The target was a bacterial GIY-YIG domain-containing protein: MIFLNNMNNFSWYVYIITNHTNSVLYTGITNDLERRIEEHTKGIIKSSFSKKYKLYKLIWMEEFNSPTEAIEVEKKIKGWKREKKISLIKTINPNFNNLFMSS

The starting binder was a nanobody: QWQLVESGGGLVQAGGSLRLSCTASGFHVRFRKMGWYRQTAGNEREWVAFITIAGRTKYADSVKGRFTISRDNAKNTVYLQMNSLKPEDTAVYYCAAKRSGTRDLSWGQGTPVTVSS

The predicted pose of the binder on its target:
């Protein structure tokens, strides 16, 4: 097998987190989703916006093989109105469960 | 201490089925691209299937339509359902987990599968 298809590449993640009432949404990007969500949950995050609004609940994510594609998607989602972000989230998480905590 | 433990391998006749399990400890399978590889003596490990954190699956051409990878987050376990087994599927099967921030994989010890004609 010439190409590995495939786990031997870097992965990039775009994600959406919210507060316990689902009233404030934040879109972020990372190459280590688990560590990033732990940082949000523990309140040791660098972003002043997510810290100010105590955002921690992971409600949507997607994986990309290209940092360029992930950056473009993250920027696109950040520019959407709330209702369009909600529609996206509902495609995988209609009940707004905390995906970090979903056993 | 991250560990992956495979089980479910064994001897089966051609045309039969097996379900392999891979139970993880030290991390959550929910946050990792997880996969299966297999290896025959004298050869490099061959990729078989993976499942992404979003639940998308991909398969090697040689197993498409016969094998299904799945994940049970509550049990921290990944499965490989292998149907319509052929003697060519005989190998040691390894569970693999994608490590964060690198191209490296974590591996289990392997579970042998033998398909007799």
């Amino acid at each position: 097998m010439i190409f590995l298809n495939n786990m031997n590449n870097f992965s990039w993640y775009v994600y959406i987190i919210t507060n316990h009432t689902n009233s404030v949404l934040y879109t972020g990007i990372t190459n280590d989703l688990e560590r990033r969500i732990e940082e949000h949950t523990k309140g040791i995050i660098k972003s002043s916006f997510s810290k100010k609004y105590k955002l921690y609940k992971l409600i949507w994510m997607e994986e990309f093989n290209s940092p360029t594609e992930a950056i473009e998607v993250e920027k696109k989602i950040k520019g959407w109105k709330r209702e369009k972000k909600i529609s996206l989230i509902k495609t995988i998480n209609p009940n707004f469960n905390n995906l970090f905590m979903s056993s | 201490q991250w560990q992956l433990v495979e089980s479910g391998g064994g001897l089966v006749q051609a045309g039969g089925s097996l379900r392999l399990s891979c139970t993880a400890s030290g991390f959550h399978v929910r946050f990792r691209k997880m996969g299966w590889y297999r290896q025959t003596a004298g050869n490099e490990r061959e990729w078989v299937a993976f499942i992404t954190i979003a639940g998308r699956t991909k398969y090697a051409d040689s197993v498409k339509g016969r094998f299904t990878i799945s994940r049970d987050n509550a049990k921290n376990t990944v499965y490989l359902q292998m149907n319509s087994l052929k003697p060519e599927d005989t190998a040691v099967y390894y569970c693999a987990a994608k490590r964060s921030g690198t191209r490296d994989l974590s591996w289990g010890q392997g579970t042998p599968v033998t398909v007799s004609s």

In the starting model, the binder's CDR1 lay against target Leu33, Glu34, Leu58, Leu99 and Phe100, while CDR2 met the target strands carrying Tyr13, Met61 and Glu62. CDR3 reached target Asp32, and all three CDRs gathered around Met7 in a target loop running from Asn5 to Phe10. Residues are numbered sequentially along each chain, without an antibody scheme.

All structures and outcomes here were computed rather than measured. Each design was compared with its parent, the best sequence up to that point.

## Design 1: R30L/K98V

Relative to the parent, R30L/K98V was predicted to bind far worse and was discarded. Binder Arg30 in CDR1 had hydrogen-bonded to the backbone of target Leu99, and Lys98 in CDR3 to that of target Met7 and Asn9. Leucine and valine side chains cannot make such bonds, which may explain the loss, but the variant could not be placed reliably and neither edit was tested alone.

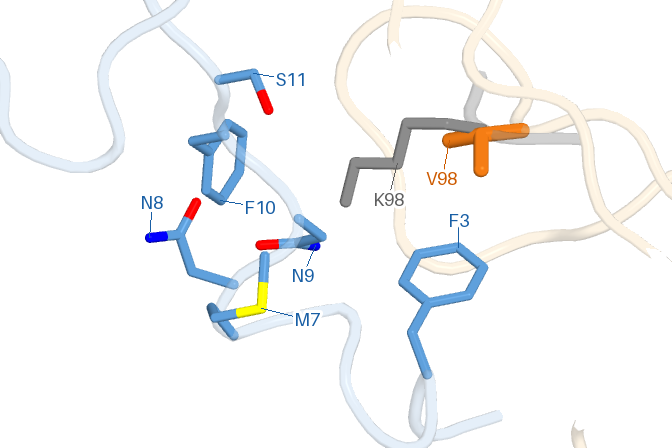
K98V beside target Phe3 and Met7 to Ser11, with the old side chain gray, the new one orange and target residues blue. Here and below, any dashes link polar atoms that lie close in one sampled model; only those that persist from model to model count as bonds in the text.

## Design 2: A54H/R103N

The sequence containing A54H/R103N was predicted to bind with about unchanged tightness, so the parent stayed. In CDR2, His54 formed hydrogen bonds to target Glu62 and the Met61 backbone, where alanine had offered little. In CDR3, Asn103 bonded to the backbone of target Asn8 and Asn9 but left Phe10. Binder Lys33 also lost its salt bridge to target Glu63, so gains and losses may have cancelled.

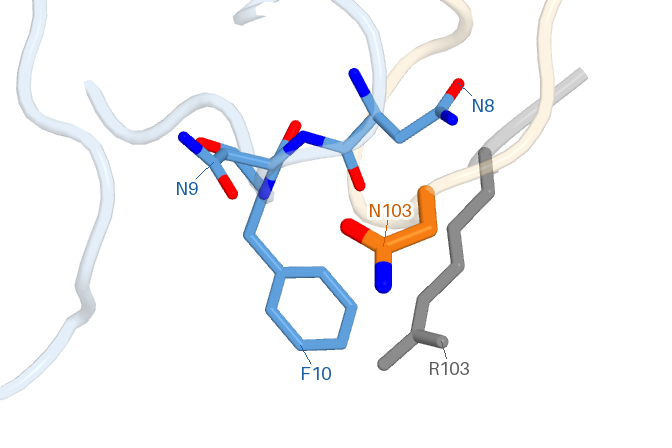
R103N beside target Asn8, Asn9 and Phe10.

## Design 3: I53L/T102S

On this prediction, I53L/T102S would make binding little different, and neither edit was kept. Like isoleucine, Leu53 in CDR2 rested on target Tyr13 and Met61, and it also reached Glu63, while binder Phe31 slipped off target Leu58. Position 102 in CDR3 only grazed target Asn9 and Phe10 with either side chain.

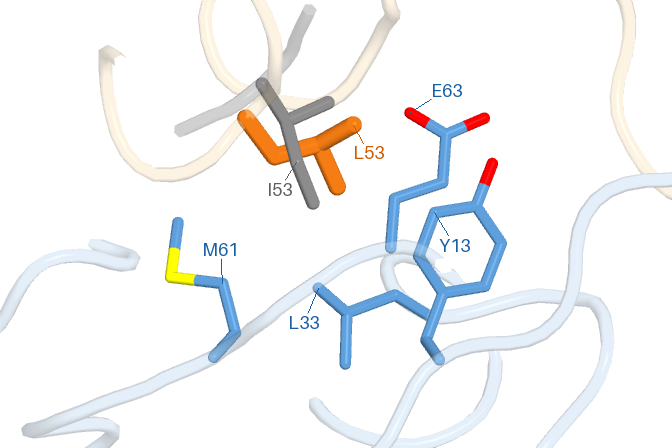
I53L among target Tyr13, Leu33, Met61 and Glu63.

## Design 4: M34I/G35V

Relative to the parent, M34I/G35V was expected to bind worse and was dropped. Both CDR1 positions had made only marginal contact with target Met7, and the variant gave no dependable model of the complex. The contacts did not explain the decline, though the branched side chains might have disturbed the nanobody's own packing.

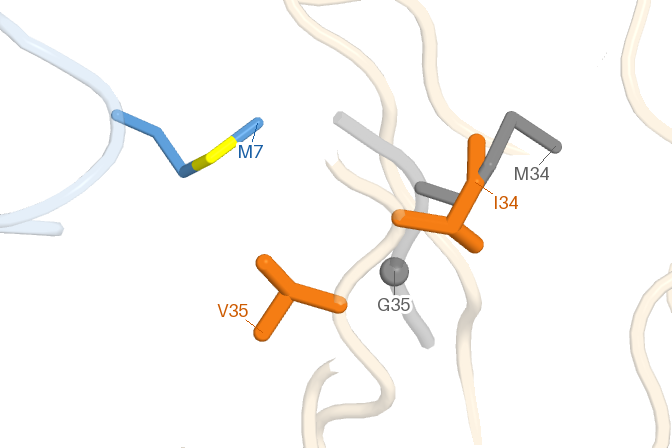
M34I and G35V near target Met7.

## Design 5: R32K/T102Y

The sequence containing R32K/T102Y was predicted to bind more loosely and was set aside. Arg32 in CDR1 had formed a salt bridge with target Glu34, while binder Thr102 had brushed target Asn9 and Phe10. Lysine kept the charge with a shorter reach, and tyrosine added bulk. Either could have been responsible, and the variant's placement was too uncertain to say more.

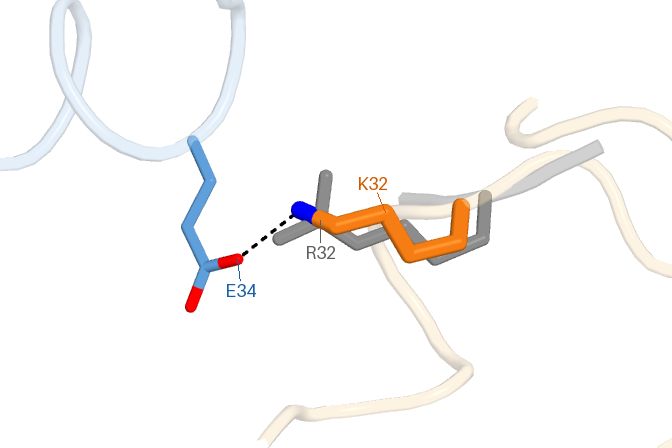
R32K near target Glu34.

## Design 6: R56K/R103K

On this prediction, R56K/R103K would leave binding much the same, and the parent was retained. Position 56 in CDR2 gave up its salt bridge with target Glu62, and binder Lys103 held target Asn9 and Phe10 but not Asn8. New hydrogen bonds from binder Lys98 to target Asn9 and Ser11 may have compensated.

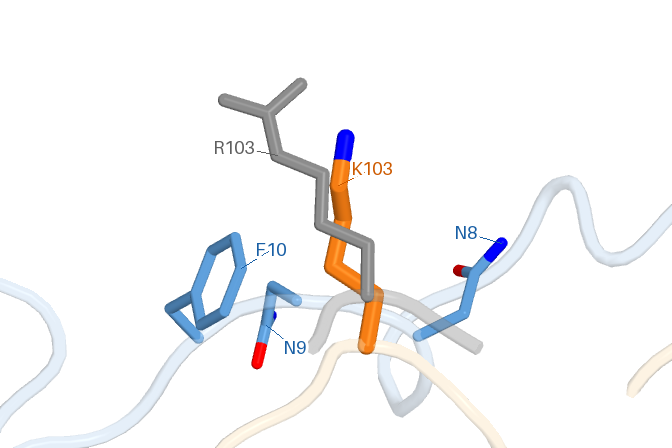
R103K beside target Asn8, Asn9 and Phe10.

## Design 7: H28R

Relative to the parent, H28R was predicted to bind better, and it was carried forward. His28 in CDR1 had scarcely reached Glu34 on the target helix, whereas the longer, positively charged arginine formed a salt bridge with it. That pairing apparently outweighed the packing lost between binder Trp47 and target Asn5, and between binder Lys98 and target Met7.

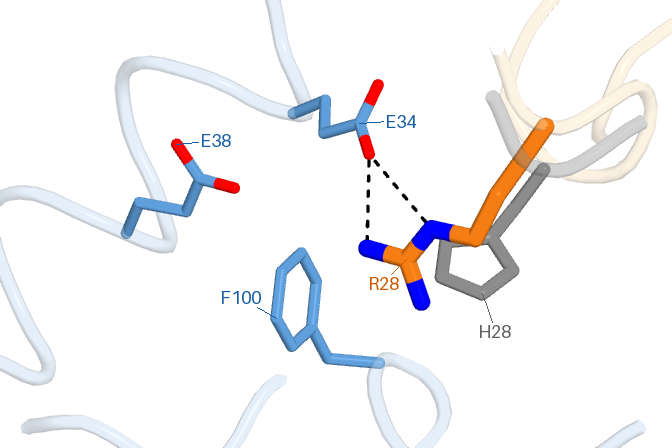
H28R with target Glu34, Glu38 and Phe100.

## Design 8: S100Y

The sequence containing S100Y was computed to bind about as tightly as the parent and was not kept. Ser100 in CDR3 had rested against target Asp32, and tyrosine extended that contact to Tyr13 and Glu34. Covering more surface brought no evident reward, perhaps because shielding acidic groups from water has a cost.

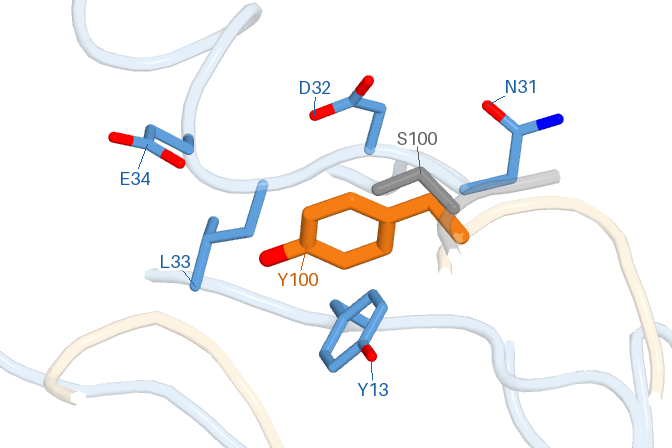
S100Y beside target Tyr13 and Asn31 to Glu34.

## Design 9: I53V/S100P

On this prediction, I53V/S100P would make binding stronger, and both edits joined the parent. Binder Val53 still lay on target Tyr13 and Met61, and Pro100 on target Asp32. Elsewhere, binder Gly101 gained a backbone-to-backbone hydrogen bond with target Asn31, Trp47 reached target Met7, and Arg103 left target Asn8. Proline may have stiffened CDR3 in a useful shape, although its effect was not separated from valine's.

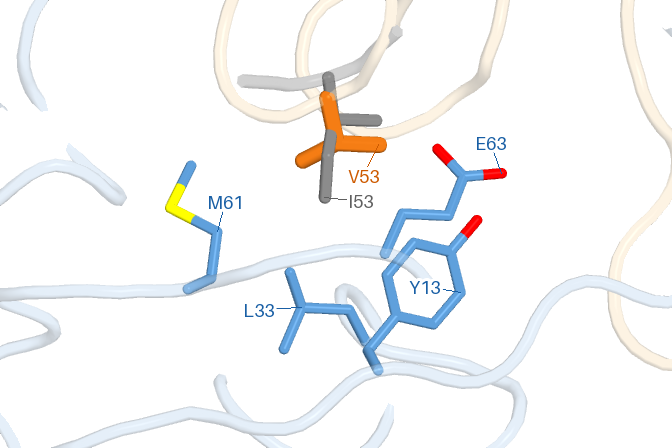
I53V among target Tyr13, Leu33, Met61 and Glu63.

## Design 10: R32G

Relative to the parent, R32G was predicted to bind far worse and was rejected. Removing the side chain erased its salt bridge with target Glu34, and the nanobody shifted. Binder Phe31 came away from target Leu33 and Glu34, and Arg30 lost its bond to the backbone of target Leu99. New contacts at target Met7 did not compensate, suggesting that position 32 helped hold CDR1 in place.

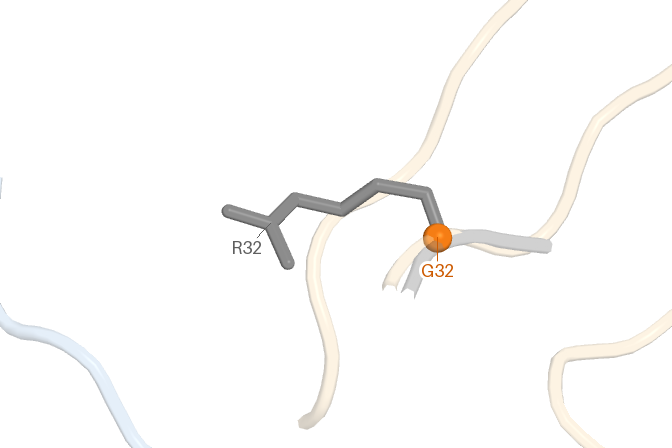
R32G, with the old binder laid onto the new pose and no target residue close enough to draw.

## Design 11: V53D/P100N

The sequence containing V53D/P100N was predicted to bind far more loosely and was discarded. No trustworthy arrangement of the complex emerged. Binder Val53 had covered target Tyr13 and Met61, so aspartate would presumably bring a charge onto a hydrophobic patch near acidic Glu63. Asparagine also removed the binder's rigid proline beside target Asp32, which may have contributed.

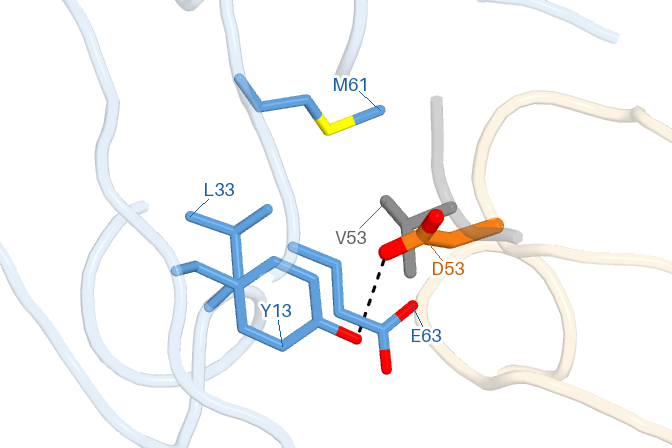
V53D with target Tyr13, Leu33, Met61 and Glu63.

## Design 12: R32H/A54V

On this prediction, R32H/A54V would make binding stronger, and it became the parent. Binder His32 replaced the salt bridge to target Glu34 with a hydrogen bond, while Val54 settled against target Met61, which alanine had only skimmed. The backbones of binder Arg28 and Val53 gained hydrogen bonds to target Glu34 and Glu63 respectively, although binder Trp47 and Arg56 lost some packing. CDR1 and CDR2 may have seated more closely, but the credit belonged to the edits jointly.

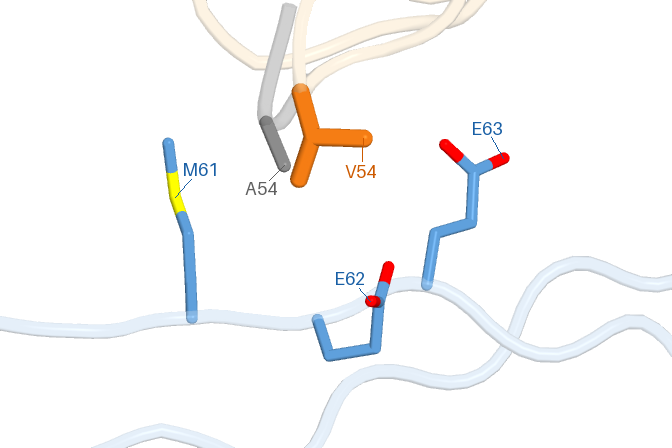
A54V beside target Met61, Glu62 and Glu63.

## Design 13: H32L

Relative to the parent, H32L was expected to bind far worse, so histidine stayed. Leucine could not hydrogen-bond to target Glu34 and found no lasting partner. The nanobody moved, gaining contacts at target Met7 and Leu99, while its Arg28 lost bonds to target Glu34 and Phe100. Together with R32G, this suggested that position 32 needed a suitable polar group and that bulk was no substitute.

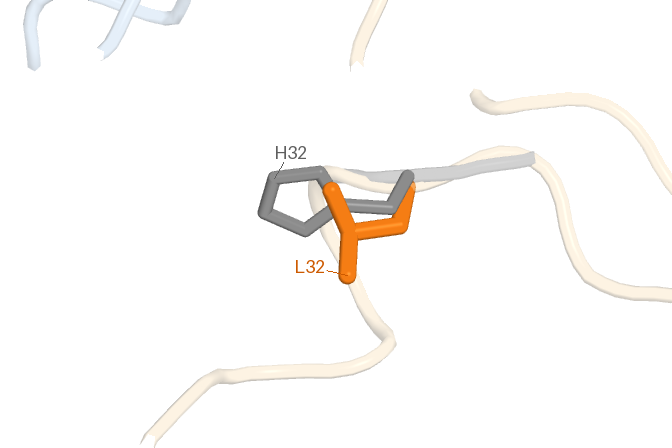
H32L, with the old binder superimposed on the new pose and no target residue near enough to show.

## Design 14: G101S

The sequence containing G101S was expected to bind with essentially unchanged tightness and was not adopted. Ser101 in CDR3 hydrogen-bonded to target Asn31 in place of glycine's backbone-to-backbone bond, apparently an even trade. Binder Arg103 stopped packing against target Asn8 without evident cost.

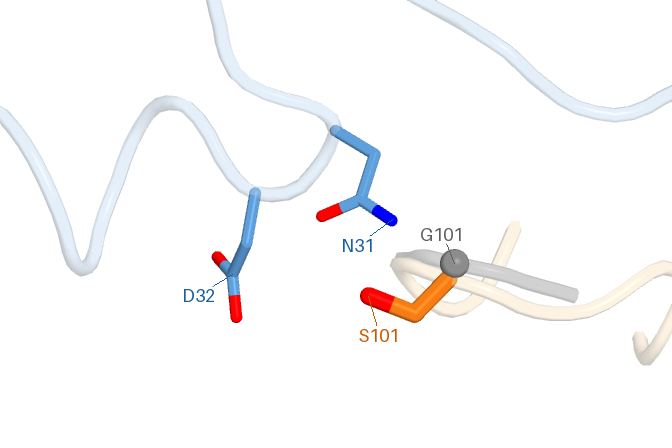
G101S beside target Asn31 and Asp32.

## Design 15: R28I/V53W

On this prediction, R28I/V53W would make binding far weaker, and the parent stood. Isoleucine removed the long, charged side chain with which binder Arg28 had engaged target Glu34 and Phe100. Tryptophan may also have been too large for the spot on target Tyr13 and Met61 that had accepted valine, leucine and isoleucine. Both explanations remained tentative, since the variant had no reliable bound position.

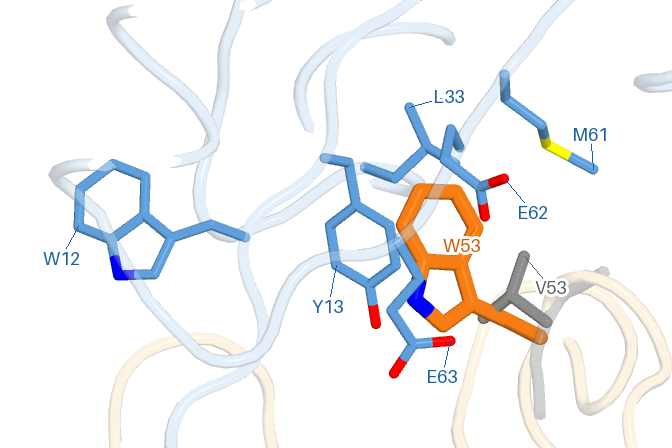
V53W laid onto the earlier design's pose, among target Trp12, Tyr13, Leu33 and Met61 to Glu63.

## Design 16: V54R

Relative to the parent, V54R was predicted to bind about the same, and valine was retained. Binder Arg54 preserved the packing on target Met61, reached Ile92 and formed a salt bridge with Glu62. The cost of ordering and partly dehydrating a long, charged side chain may have offset these additions.

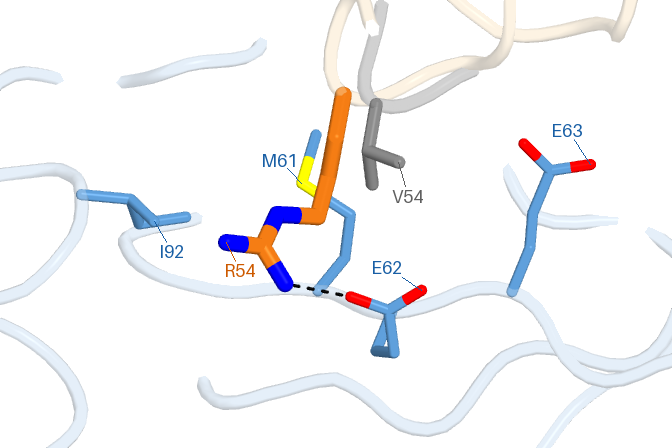
V54R with target Met61, Glu62, Glu63 and Ile92.

## Design 17: F50I/K98W

The sequence containing F50I/K98W was predicted to bind more loosely and was dropped. Phe50 in CDR2 had covered target Asn6 and Met7, but the smaller isoleucine made no consistent contact. Binder Trp98 lost lysine's packing on target Met7 and merely brushed Asn6 and Asn9. Binder Lys33 also released target Asn6, Met7 and Glu63. A looser hold on this target loop seemed the likely cause, despite a new hydrogen bond from binder Thr52 to target Glu63.

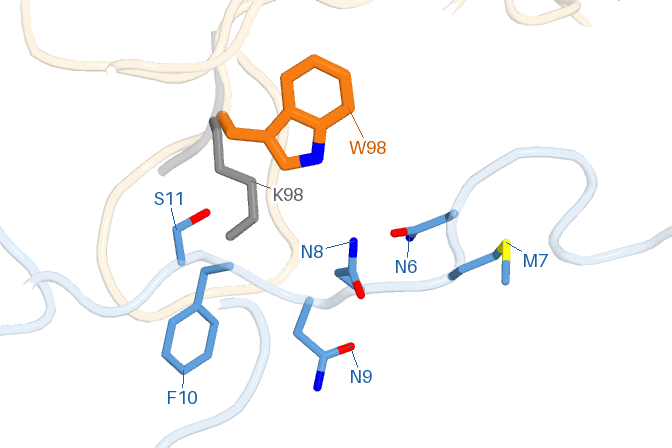
K98W beside target Asn6 to Ser11.

## The final design

Design 12 was the best overall, carrying H28R/R32H/I53V/A54V/S100P: QWQLVESGGGLVQAGGSLRLSCTASGFRVRFHKMGWYRQTAGNEREWVAFITVVGRTKYADSVKGRFTISRDNAKNTVYLQMNSLKPEDTAVYYCAAKRPGTRDLSWGQGTPVTVSS

It was predicted to bind far better than the starting nanobody, with moderate confidence in the modelled interface.

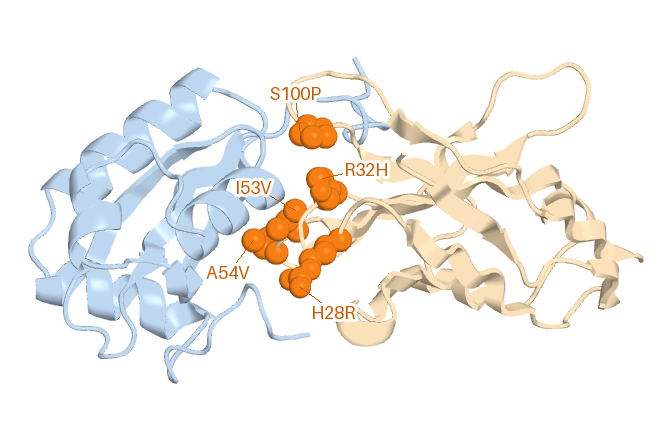
The whole final complex, with the target pale blue, the binder pale orange and the side chains that differ from the start as orange spheres.

The predictions favored a binder that engaged target Glu34 from CDR1, with arginine at position 28 and histidine or arginine at 32, while its Phe31 covered target Leu33, Leu58 and Phe100. Target Tyr13 and Met61 suited a modest aliphatic side chain at binder position 53, and valine there did well alongside proline at 100. Around target Met7, the preferred designs kept the binder's aromatic Phe50 and the long side chains of Lys33 and Lys98. Binder positions 54, 56, 100, 101 and 103 tolerated some variety, and extra contacts there did not reliably improve predicted binding.

The clearest choices to avoid were glycine and leucine at binder position 32. Aspartate or tryptophan at 53, hydrophobic replacements for Arg28, Arg30 or Lys98, isoleucine at 50, and the pairs M34I/G35V and R32K/T102Y were also disfavored, although that evidence came only from paired edits.